Design review of a minibinder against a DUF6265 domain-containing protein from Cytophagales

Target sequence: MRSILLYLGLGICLGFSAQDDNSLEQLDWLTGTWERTDVHPGSKGYEQWQYDGTMLIGSGISMKGIDTTFVEKLRVEVIENEIYYVAEVPNNARPTLFRVTKLRPNFMQCENPEHDFPKMIVYERTGEQLKAIISAGDKGMTFLFKKID

Starting binder sequence: DEKNEFVAFLRAMLKLDLDQQEEVNENGLTDEDIDEIAERAYELVRPYDSFSSLDDETIKEKLSEAIESYLEEKAEQ

Predicted starting complex, target first:
Amino acid sequence: MRSILLYLGLGICLGFSAQDDNSLEQLDWLTGTWERTDVHPGSKGYEQWQYDGTMLIGSGISMKGIDTTFVEKLRVEVIENEIYYVAEVPNNARPTLFRVTKLRPNFMQCENPEHDFPKMIVYERTGEQLKAIISAGDKGMTFLFKKID
Amino acid sequence: DEKNEFVAFLRAMLKLDLDQQEEVNENGLTDEDIDEIAERAYELVRPYDSFSSLDDETIKEKLSEAIESYLEEKAEQ
């Protein structure tokens, strides 16, 4: 009789739902400078991320020799209580938004089903290695990085 | 639209796939050139029954063919 009441109390306490706040501190594992490891000789690629206390600010940079050949502006931010991965293109086009649909330590999945390609972006960190996967259905591409700072 | 989705994938491969990216960069191809080449590659695969059944090797082969035909045409101008 007394023991039954104790077990019911503990069961209720253990049922707490872990609701993620929209704090982007969860993404500190992505911060730093990442050098592509999967490029041809004479080419280099980097992805840089930093947390400014409110959002993650990122850039993708491609180079051949000493010449910068491509720059992409990236960010992860909270918009209307949802987390978005945002990619800006150079030509004054509207940014592309991907809703973050899965987030856990060393893993982020983002989706935009209305985009033609990609519809999904995945970042996965393993130690000092980072993998980015872009995909739509059964078509996709993988990018490999190492941390250099 | 399945065509638009597949053309967007071909465009992404031209910009981001290691083998295709090297050829694009060596020839100084612009985003406008890449758009045209992606459409040509789409026309080379259009006779197949299903785009989802195409393997990566076939897609890369058709992208290379599209680049070559585009460069030949541009050189004639």
């Amino acid at each position: 009789m007394r023991s039954i009441l104790l077990y019911l109390g503990l069961g209720i306490c253990l049922g707490f739902s872990a609701q993620d706040d929209n704090s982007l501190e969860q993404l500190d594992w992505l911060t730093g400078t990442w050098e592509r490891t999967d490029v041809h000789p004479g080419s280099k690629g980097y992805e840089q991320w930093q947390y400014d206390g409110t959002m993650l600010i990122g850039s993708g940079i491609s180079m051949k020799g000493i010449d910068t050949t491509f720059v992409e502006k990236l960010r992860v931010e909270v918009i209307e209580n949802e987390i978005y991965y945002v990619a800006e293109v150079p030509n004054n086009a509207r940014p592309t938004l991907f809703r973050v649909t899965k987030l856990r330590p060393n893993f982020m999945q983002c989706e935009n089903p209305e985009h033609d390609f990609p519809k999904m972006i995945v970042y996965e960190r393993t130690g000092e290695q980072l993998k980015a996967i872009i995909s739509a259905g059964d078509k996709g591409m993988t990018f490999l990085f190492k941390k250099i700072d | 639209d399945e065509k638009n989705e597949f053309v967007a994938f071909l465009r992404a491969m031209l910009k981001l796939d290691l083998d295709q990216q090297e050829e694009v960069n060596e020839n100084g191809l612009t985003d406008e050139d890449i758009d045209e080449i992606a459409e040509r590659a789409y026309e080379l695969v259009r006779p197949y029954d299903s785009f989802s059944s195409l393997d990566d090797e076939t897609i890369k082969e058709k992208l290379s063919e599209a680049i070559e035909s585009y460069l030949e045409e541009k050189a004639e101008q």

All structures and outcomes here come from comparing computed models of the complex, and none is measured.

Trial 1. K15Q/L18I/I37V is applied to the starting design, the first reference. Binder Leu18 rests against target Asp38, Val39 and His40, while binder Lys15 and Ile37 have no stable contact. The edits are predicted to be very damaging. The binder shifts, and its Ile18 holds none of those contacts. That loss may matter, but cannot be assigned to one edit.

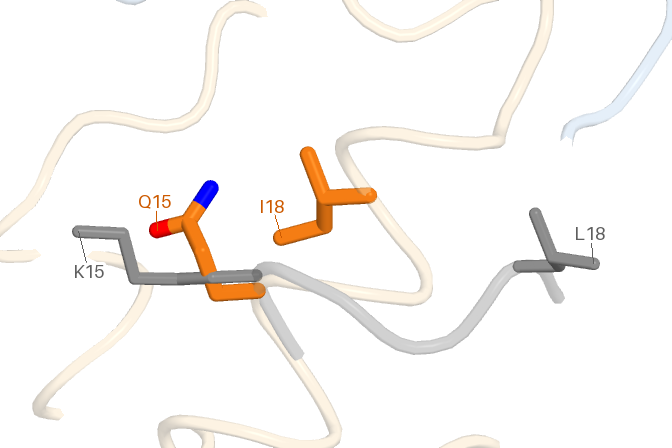
L18I and K15Q, with the old binder overlaid on the new pose, old side chains gray and new ones orange; target residues, otherwise blue, are too distant to draw. Each close-up shows one of several predicted models, with close polar atoms joined by dashes; the text goes by what most predictions agree on, which may be fewer bonds.

Trial 2. F6Y/E22I/E26R changes Glu22, which lies against target His40, and Phe6 and Glu26, which graze target Lys139 and Lys64 respectively. Predicted binding is reduced. In a shifted pose, Tyr6 meets target Lys139, but Ile22 hardly reaches target His40 and Arg26 has no partner. Packing lost at binder Ala8 and Leu16 may outweigh the gains elsewhere.

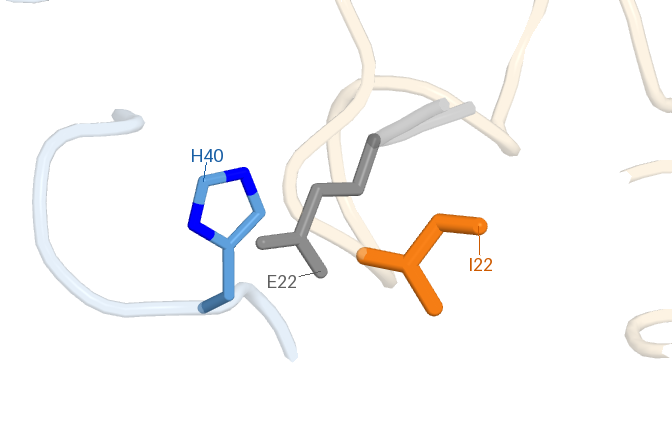
E22I beside target His40.

Trial 3. K15P/E22W/N25S alters the uncontacted Lys15, Glu22 on target His40, and Asn25, which brushes target Lys64. The variant comes out behind in the prediction. Trp22 and Ser25 keep the same partners, so contacts do not explain this. Proline, lacking a backbone hydrogen-bond donor, may disturb the binder's first helix.

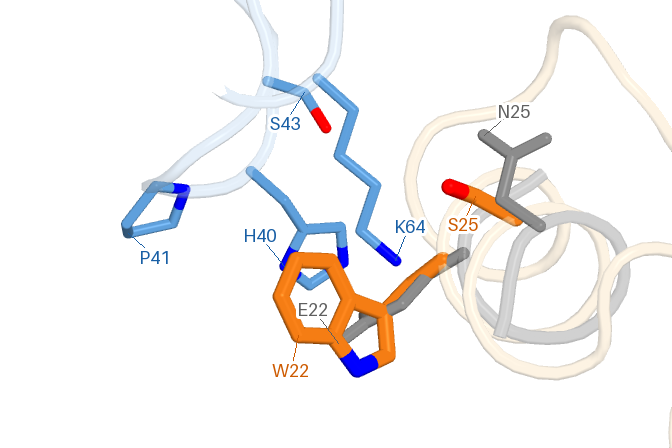
E22W and N25S with target His40, Pro41, Ser43 and Lys64.

Trial 4. F9L/L18N/E26D replaces Phe9, seated on target Phe117 and Lys139, Leu18 on target Asp38 to His40, and Glu26 near target Lys64. A much weaker binder is expected. No reliable pose emerges. Removing an aromatic ring and making another packing residue polar plausibly costs too much hydrophobic contact.

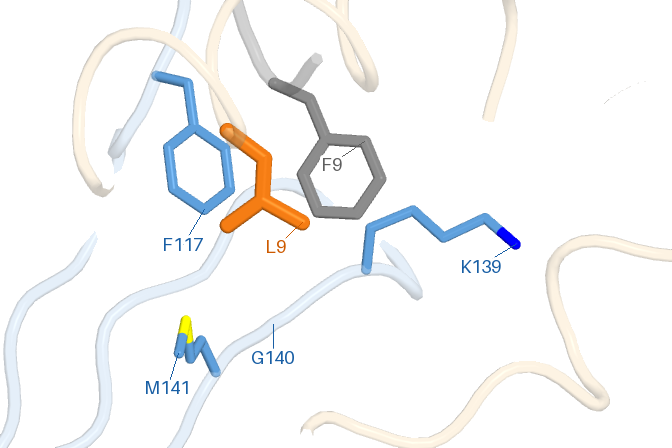
F9L with target Phe117, Lys139, Gly140 and Met141.

Trial 5. A8G/A12K/L16F changes two alanines facing target Phe117, along with Leu16, which touches target Met141 and Phe143. Predicted binding is greatly reduced, and the binder's placement becomes uncertain. Glycine may loosen the helix, and lysine may not fit where alanine did, though neither is tested alone.

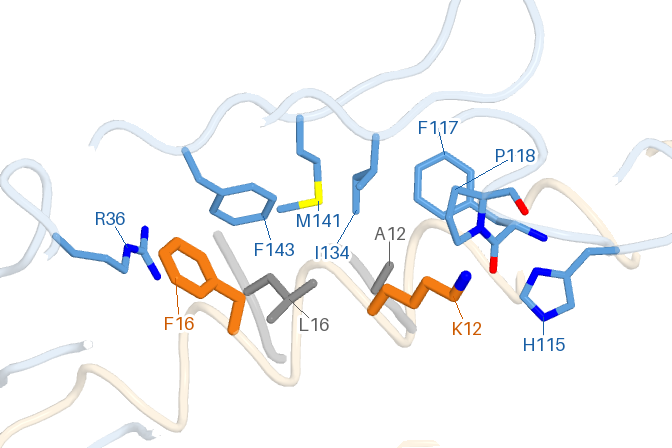
L16F and A12K overlaid on the earlier pose, near target Phe117, Ile134, Met141 and Phe143.

Trial 6. L18I/D56N/S64N revisits Leu18, on target Asp38 to His40, and changes two residues of the binder's fourth helix that lack stable contacts. It comes out ahead in the prediction and becomes the reference. Ile18 sits against target Val39, Asn56 hydrogen-bonds to the backbone of target Gly140, and binder Asn64 stays free. Binder Gln21 also gains a hydrogen bond to target Ser62. Asparagine can donate a hydrogen bond where aspartate cannot, which may contribute. Since L18I also appears in trial 1, its own effect is unresolved.

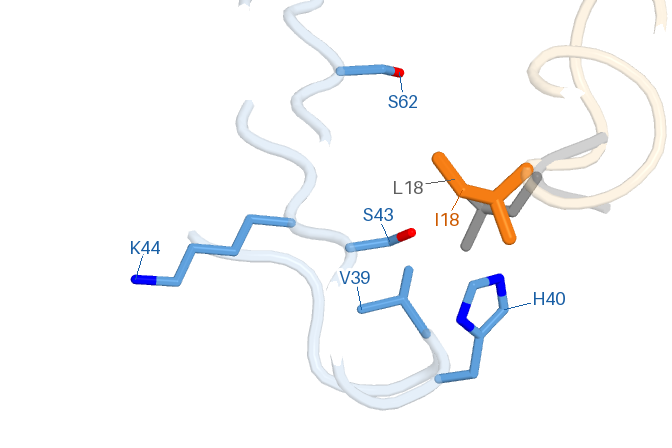
L18I near target Val39, His40, Ser43 and Ser62, with the old binder overlaid on the new pose.

Trial 7. A8V/F9Y/N56K alters Ala8 on target Asp116 and Phe117, Phe9 on target Phe117, Lys139 and Gly140, and Asn56, bonded to target Gly140. The set is predicted to be severely damaging. Val8 and Tyr9 keep their packing, and Tyr9 bonds to the backbone of target Gly140, but Lys56 loses that bond. Binder Glu5 also loses its salt bridge to target Lys119, perhaps because added bulk nudges the first helix.

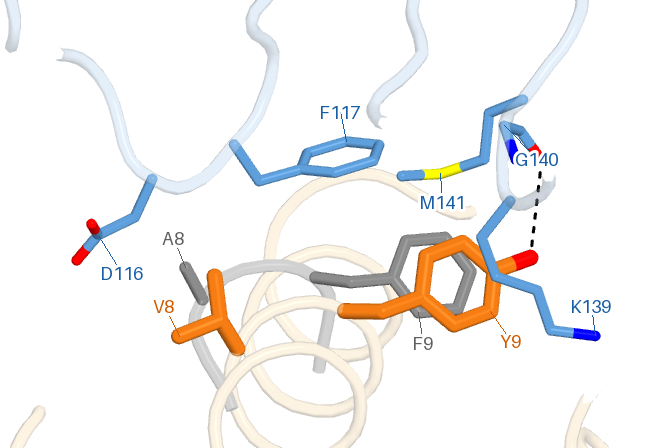
F9Y and A8V with target Asp116, Phe117, Lys139 and Gly140.

Trial 8. F6Q/L16A/L54K replaces Leu16, now against target Phe70 and Phe143, and two partners of target Lys139: Phe6 by packing and Leu54 by a backbone hydrogen bond. The variant falls far behind in the prediction, without a dependable pose. Alanine is probably too short to cover the aromatic patch, although the other edits may share the cost.

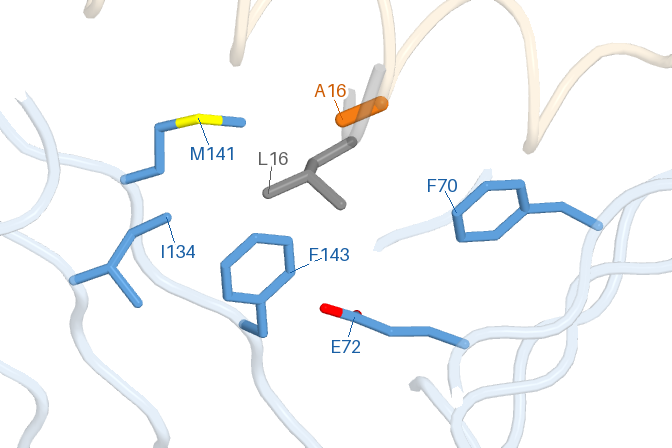
L16A overlaid on the earlier pose, with target Phe70, Glu72, Met141 and Phe143.

Trial 9. L16H/E26Q/N56T changes Leu16 on target Phe70 and Phe143, Glu26, now salt-bridged to target Lys64, and Asn56 at target Gly140. Predicted binding is sharply reduced. The pose moves, and His16 meets target Met141, Thr142 and Phe143. The salt bridge and the bond from position 56 disappear, as do contacts from binder Ile18, Asp19 and Gln21, suggesting that the second helix loses its hold.

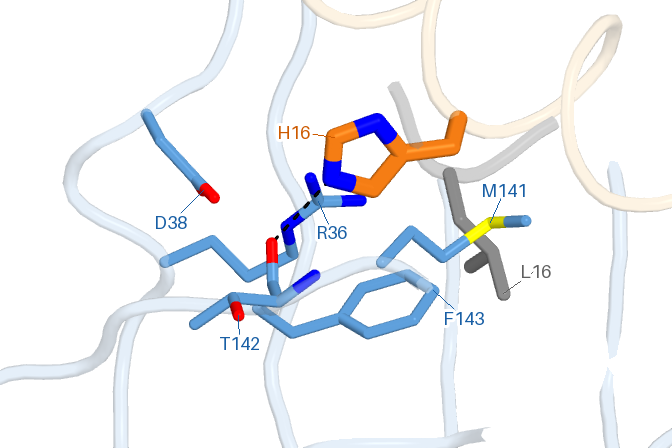
L16H near target Met141, Thr142 and Phe143, with the old binder overlaid on the new pose.

Trial 10. F9L/L16A/E26Q edits Phe9 on target Phe117, Lys139 and Gly140, Leu16 on target Phe70 and Phe143, and Glu26, paired with target Lys64. This is expected to be a far weaker binder. It cannot be placed with confidence, likely because two hydrophobic anchors shrink as a charge pair is removed.

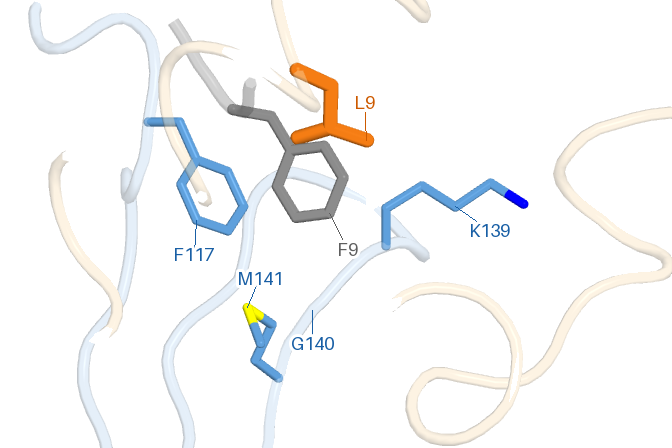
F9L beside target Phe117, Lys139, Gly140 and Met141.

Trial 11. K15L/E22H/E26Y changes Lys15, which grazes target Phe70, Glu22, hydrogen-bonded to target Ser43, and Glu26, paired with target Lys64. The edits are predicted to be damaging. In a shifted pose, Leu15 rests on target Phe70 and the His22 backbone bonds to target Lys64, while Tyr26 finds no partner. These gains apparently fail to replace the second helix's lost polar contacts, including those from binder Asp19 and Gln21.

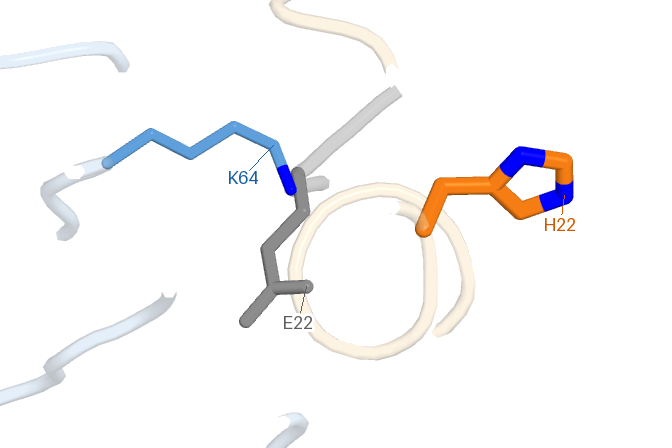
E22H near target Lys64, with the old binder overlaid on the new pose.

Trial 12. N4K/L16Y/N25A alters Asn4, which brushes target Asp116, Leu16 on target Phe70 and Phe143, and Asn25, bonded to the backbone of target Thr69. Predicted binding is improved, and this becomes the reference. Lys4 forms a salt bridge with target Asp116, and Ala25 lies against target Thr69. Tyr16 spans target Phe70, Met141 and Phe143 and hydrogen-bonds to target Glu72. A hydroxyl-tipped ring seems to suit this hydrophobic patch with an acidic edge, but the new charge pair may matter as much.

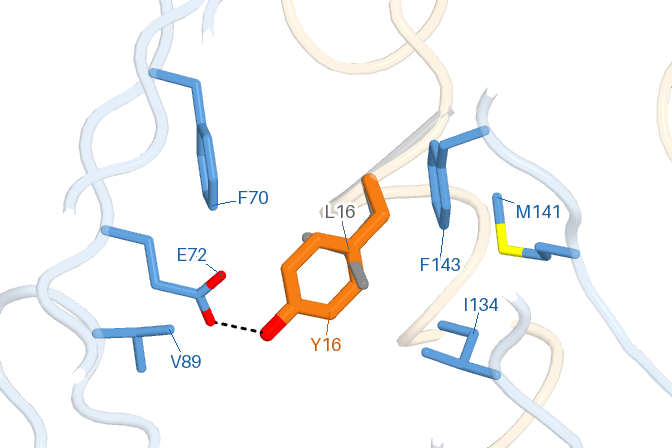
L16Y among target Phe70, Glu72, Met141 and Phe143.

Trial 13. Y16H/I18T/E22Q replaces Tyr16 in that patch, Ile18 on target Val39 and Ser43, and Glu22 at target Ser43 and Lys64. A weaker binder is expected. His16 keeps target Phe70 and Phe143 but loses Glu72 and Met141. Thr18 and Gln22 now lie along target Asp38 to His40. Histidine's shorter reach is one plausible cause.

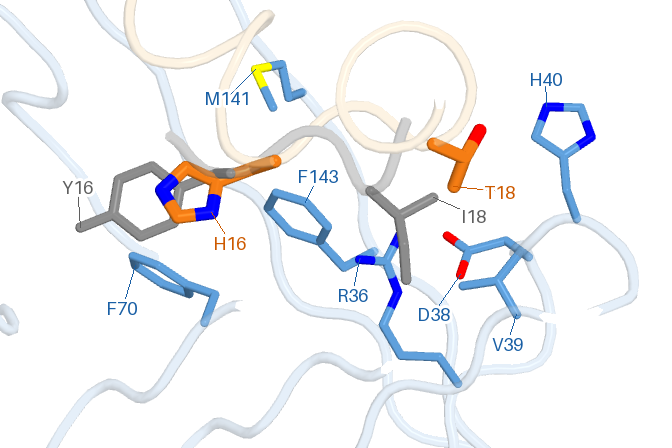
Y16H and I18T with target Asp38, Val39, Phe70 and Phe143.

Trial 14. E5S/Y16V/E22Q changes Glu5, salt-bridged to target Lys119 beside the like-charged Asp116, Tyr16 in the aromatic patch, and Glu22 at target Ser43 and Lys64. It comes out behind in the prediction. Ser5 loses the bridge, and Val16 retains only target Met141 and Phe143. Gln22 adds contacts with target Met63 and Thr69, so the other two edits are the likelier causes.

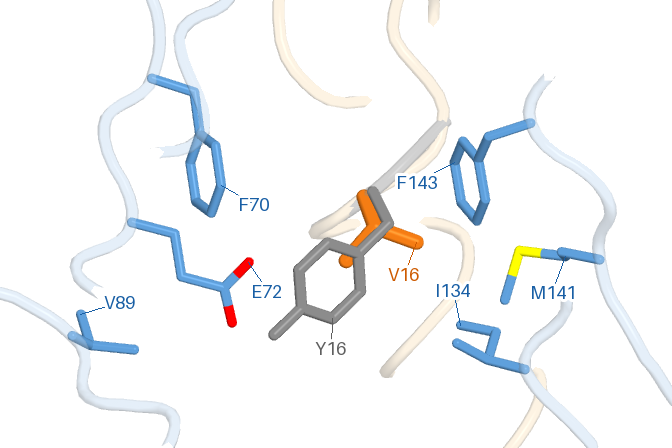
Y16V with target Phe70, Glu72, Met141 and Phe143.

Trial 15. M13A/Q21I/I59L edits Met13 on target Met141, Gln21 at target Ser62 and Phe70, and Ile59, which skims target Lys139. Predicted binding is greatly reduced. Ala13 scarcely reaches its partner, Ile21 and Leu59 have none, and binder Leu54 loses its backbone bond to target Lys139. Both the lost methionine packing and the lost glutamine hydrogen bond probably contribute.

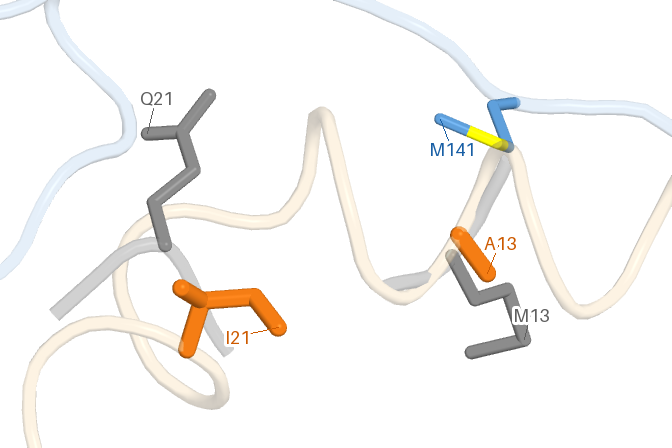
Q21I and M13A with target Met141, the old binder overlaid on the new pose.

Trial 16. Q21K/E26A/N56D changes the binder's polar partners for target Ser62, Lys64 and Gly140, respectively. The combination is predicted to be damaging. Lys21 still bonds to target Ser62 but sits near the positive target Arg36, while Ala26 and Asp56 make no lasting contact. Repulsion and the two missing interactions could each play a part.

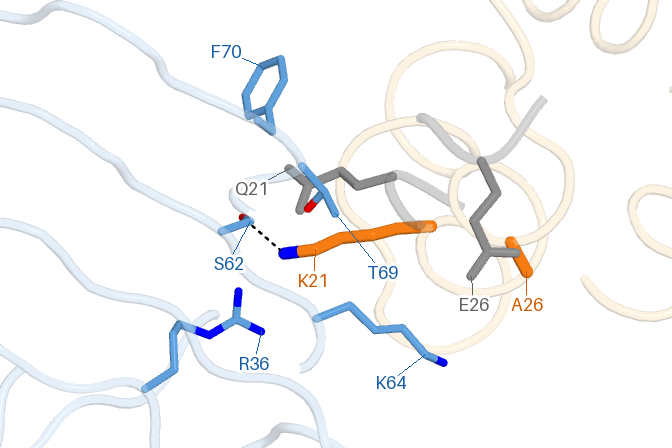
Q21K and E26A with target Arg36, Ser62, Lys64 and Phe70.

The best design overall is that of trial 12, carrying N4K/L16Y/L18I/N25A/D56N/S64N. It has a confidently modelled interface and is expected to be a stronger binder than the starting design.

Final binder sequence: DEKKEFVAFLRAMLKYDIDQQEEVAENGLTDEDIDEIAERAYELVRPYDSFSSLDNETIKEKLNEAIESYLEEKAEQ

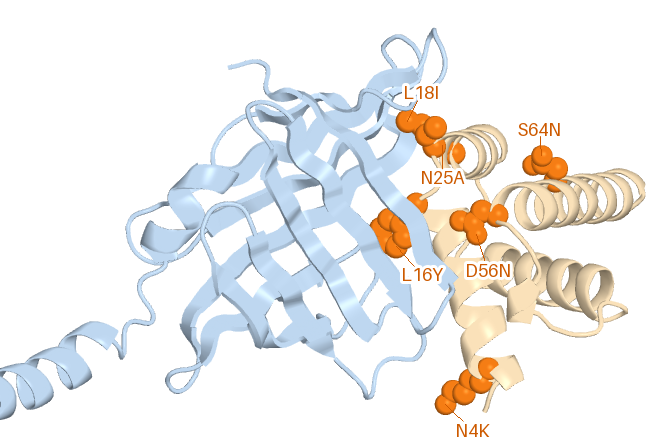
The final complex, with the target pale blue, the binder pale orange and side chains that differ from the start as orange spheres.

Because every trial combines edits, preferences at single positions remain inferences. In the binder's first helix, the predictions favor small alanines at 8 and 12 and phenylalanine at 9 around target Phe117, methionine at 13 on target Met141, and tyrosine at 16 reaching target Phe70, Phe143 and Glu72. Binder Lys4 and Glu5 complement the charges of target Asp116 and Lys119.

In the second helix, they favor a hydrophobic residue at 18 against target Val39, with binder Asp19, Gln21, Glu22 and Glu26 as polar partners for target His40, Ser62, Ser43 and Lys64, respectively. The binder backbone at 51 and 54 bonds to target Lys139, and binder Asn56 to target Gly140. The predictions argue against shrinking binder positions 9, 13 or 16, enlarging 8 or 12, putting glycine or proline in the first helix, and giving up the acid at 26 or the amides at 21 and 56.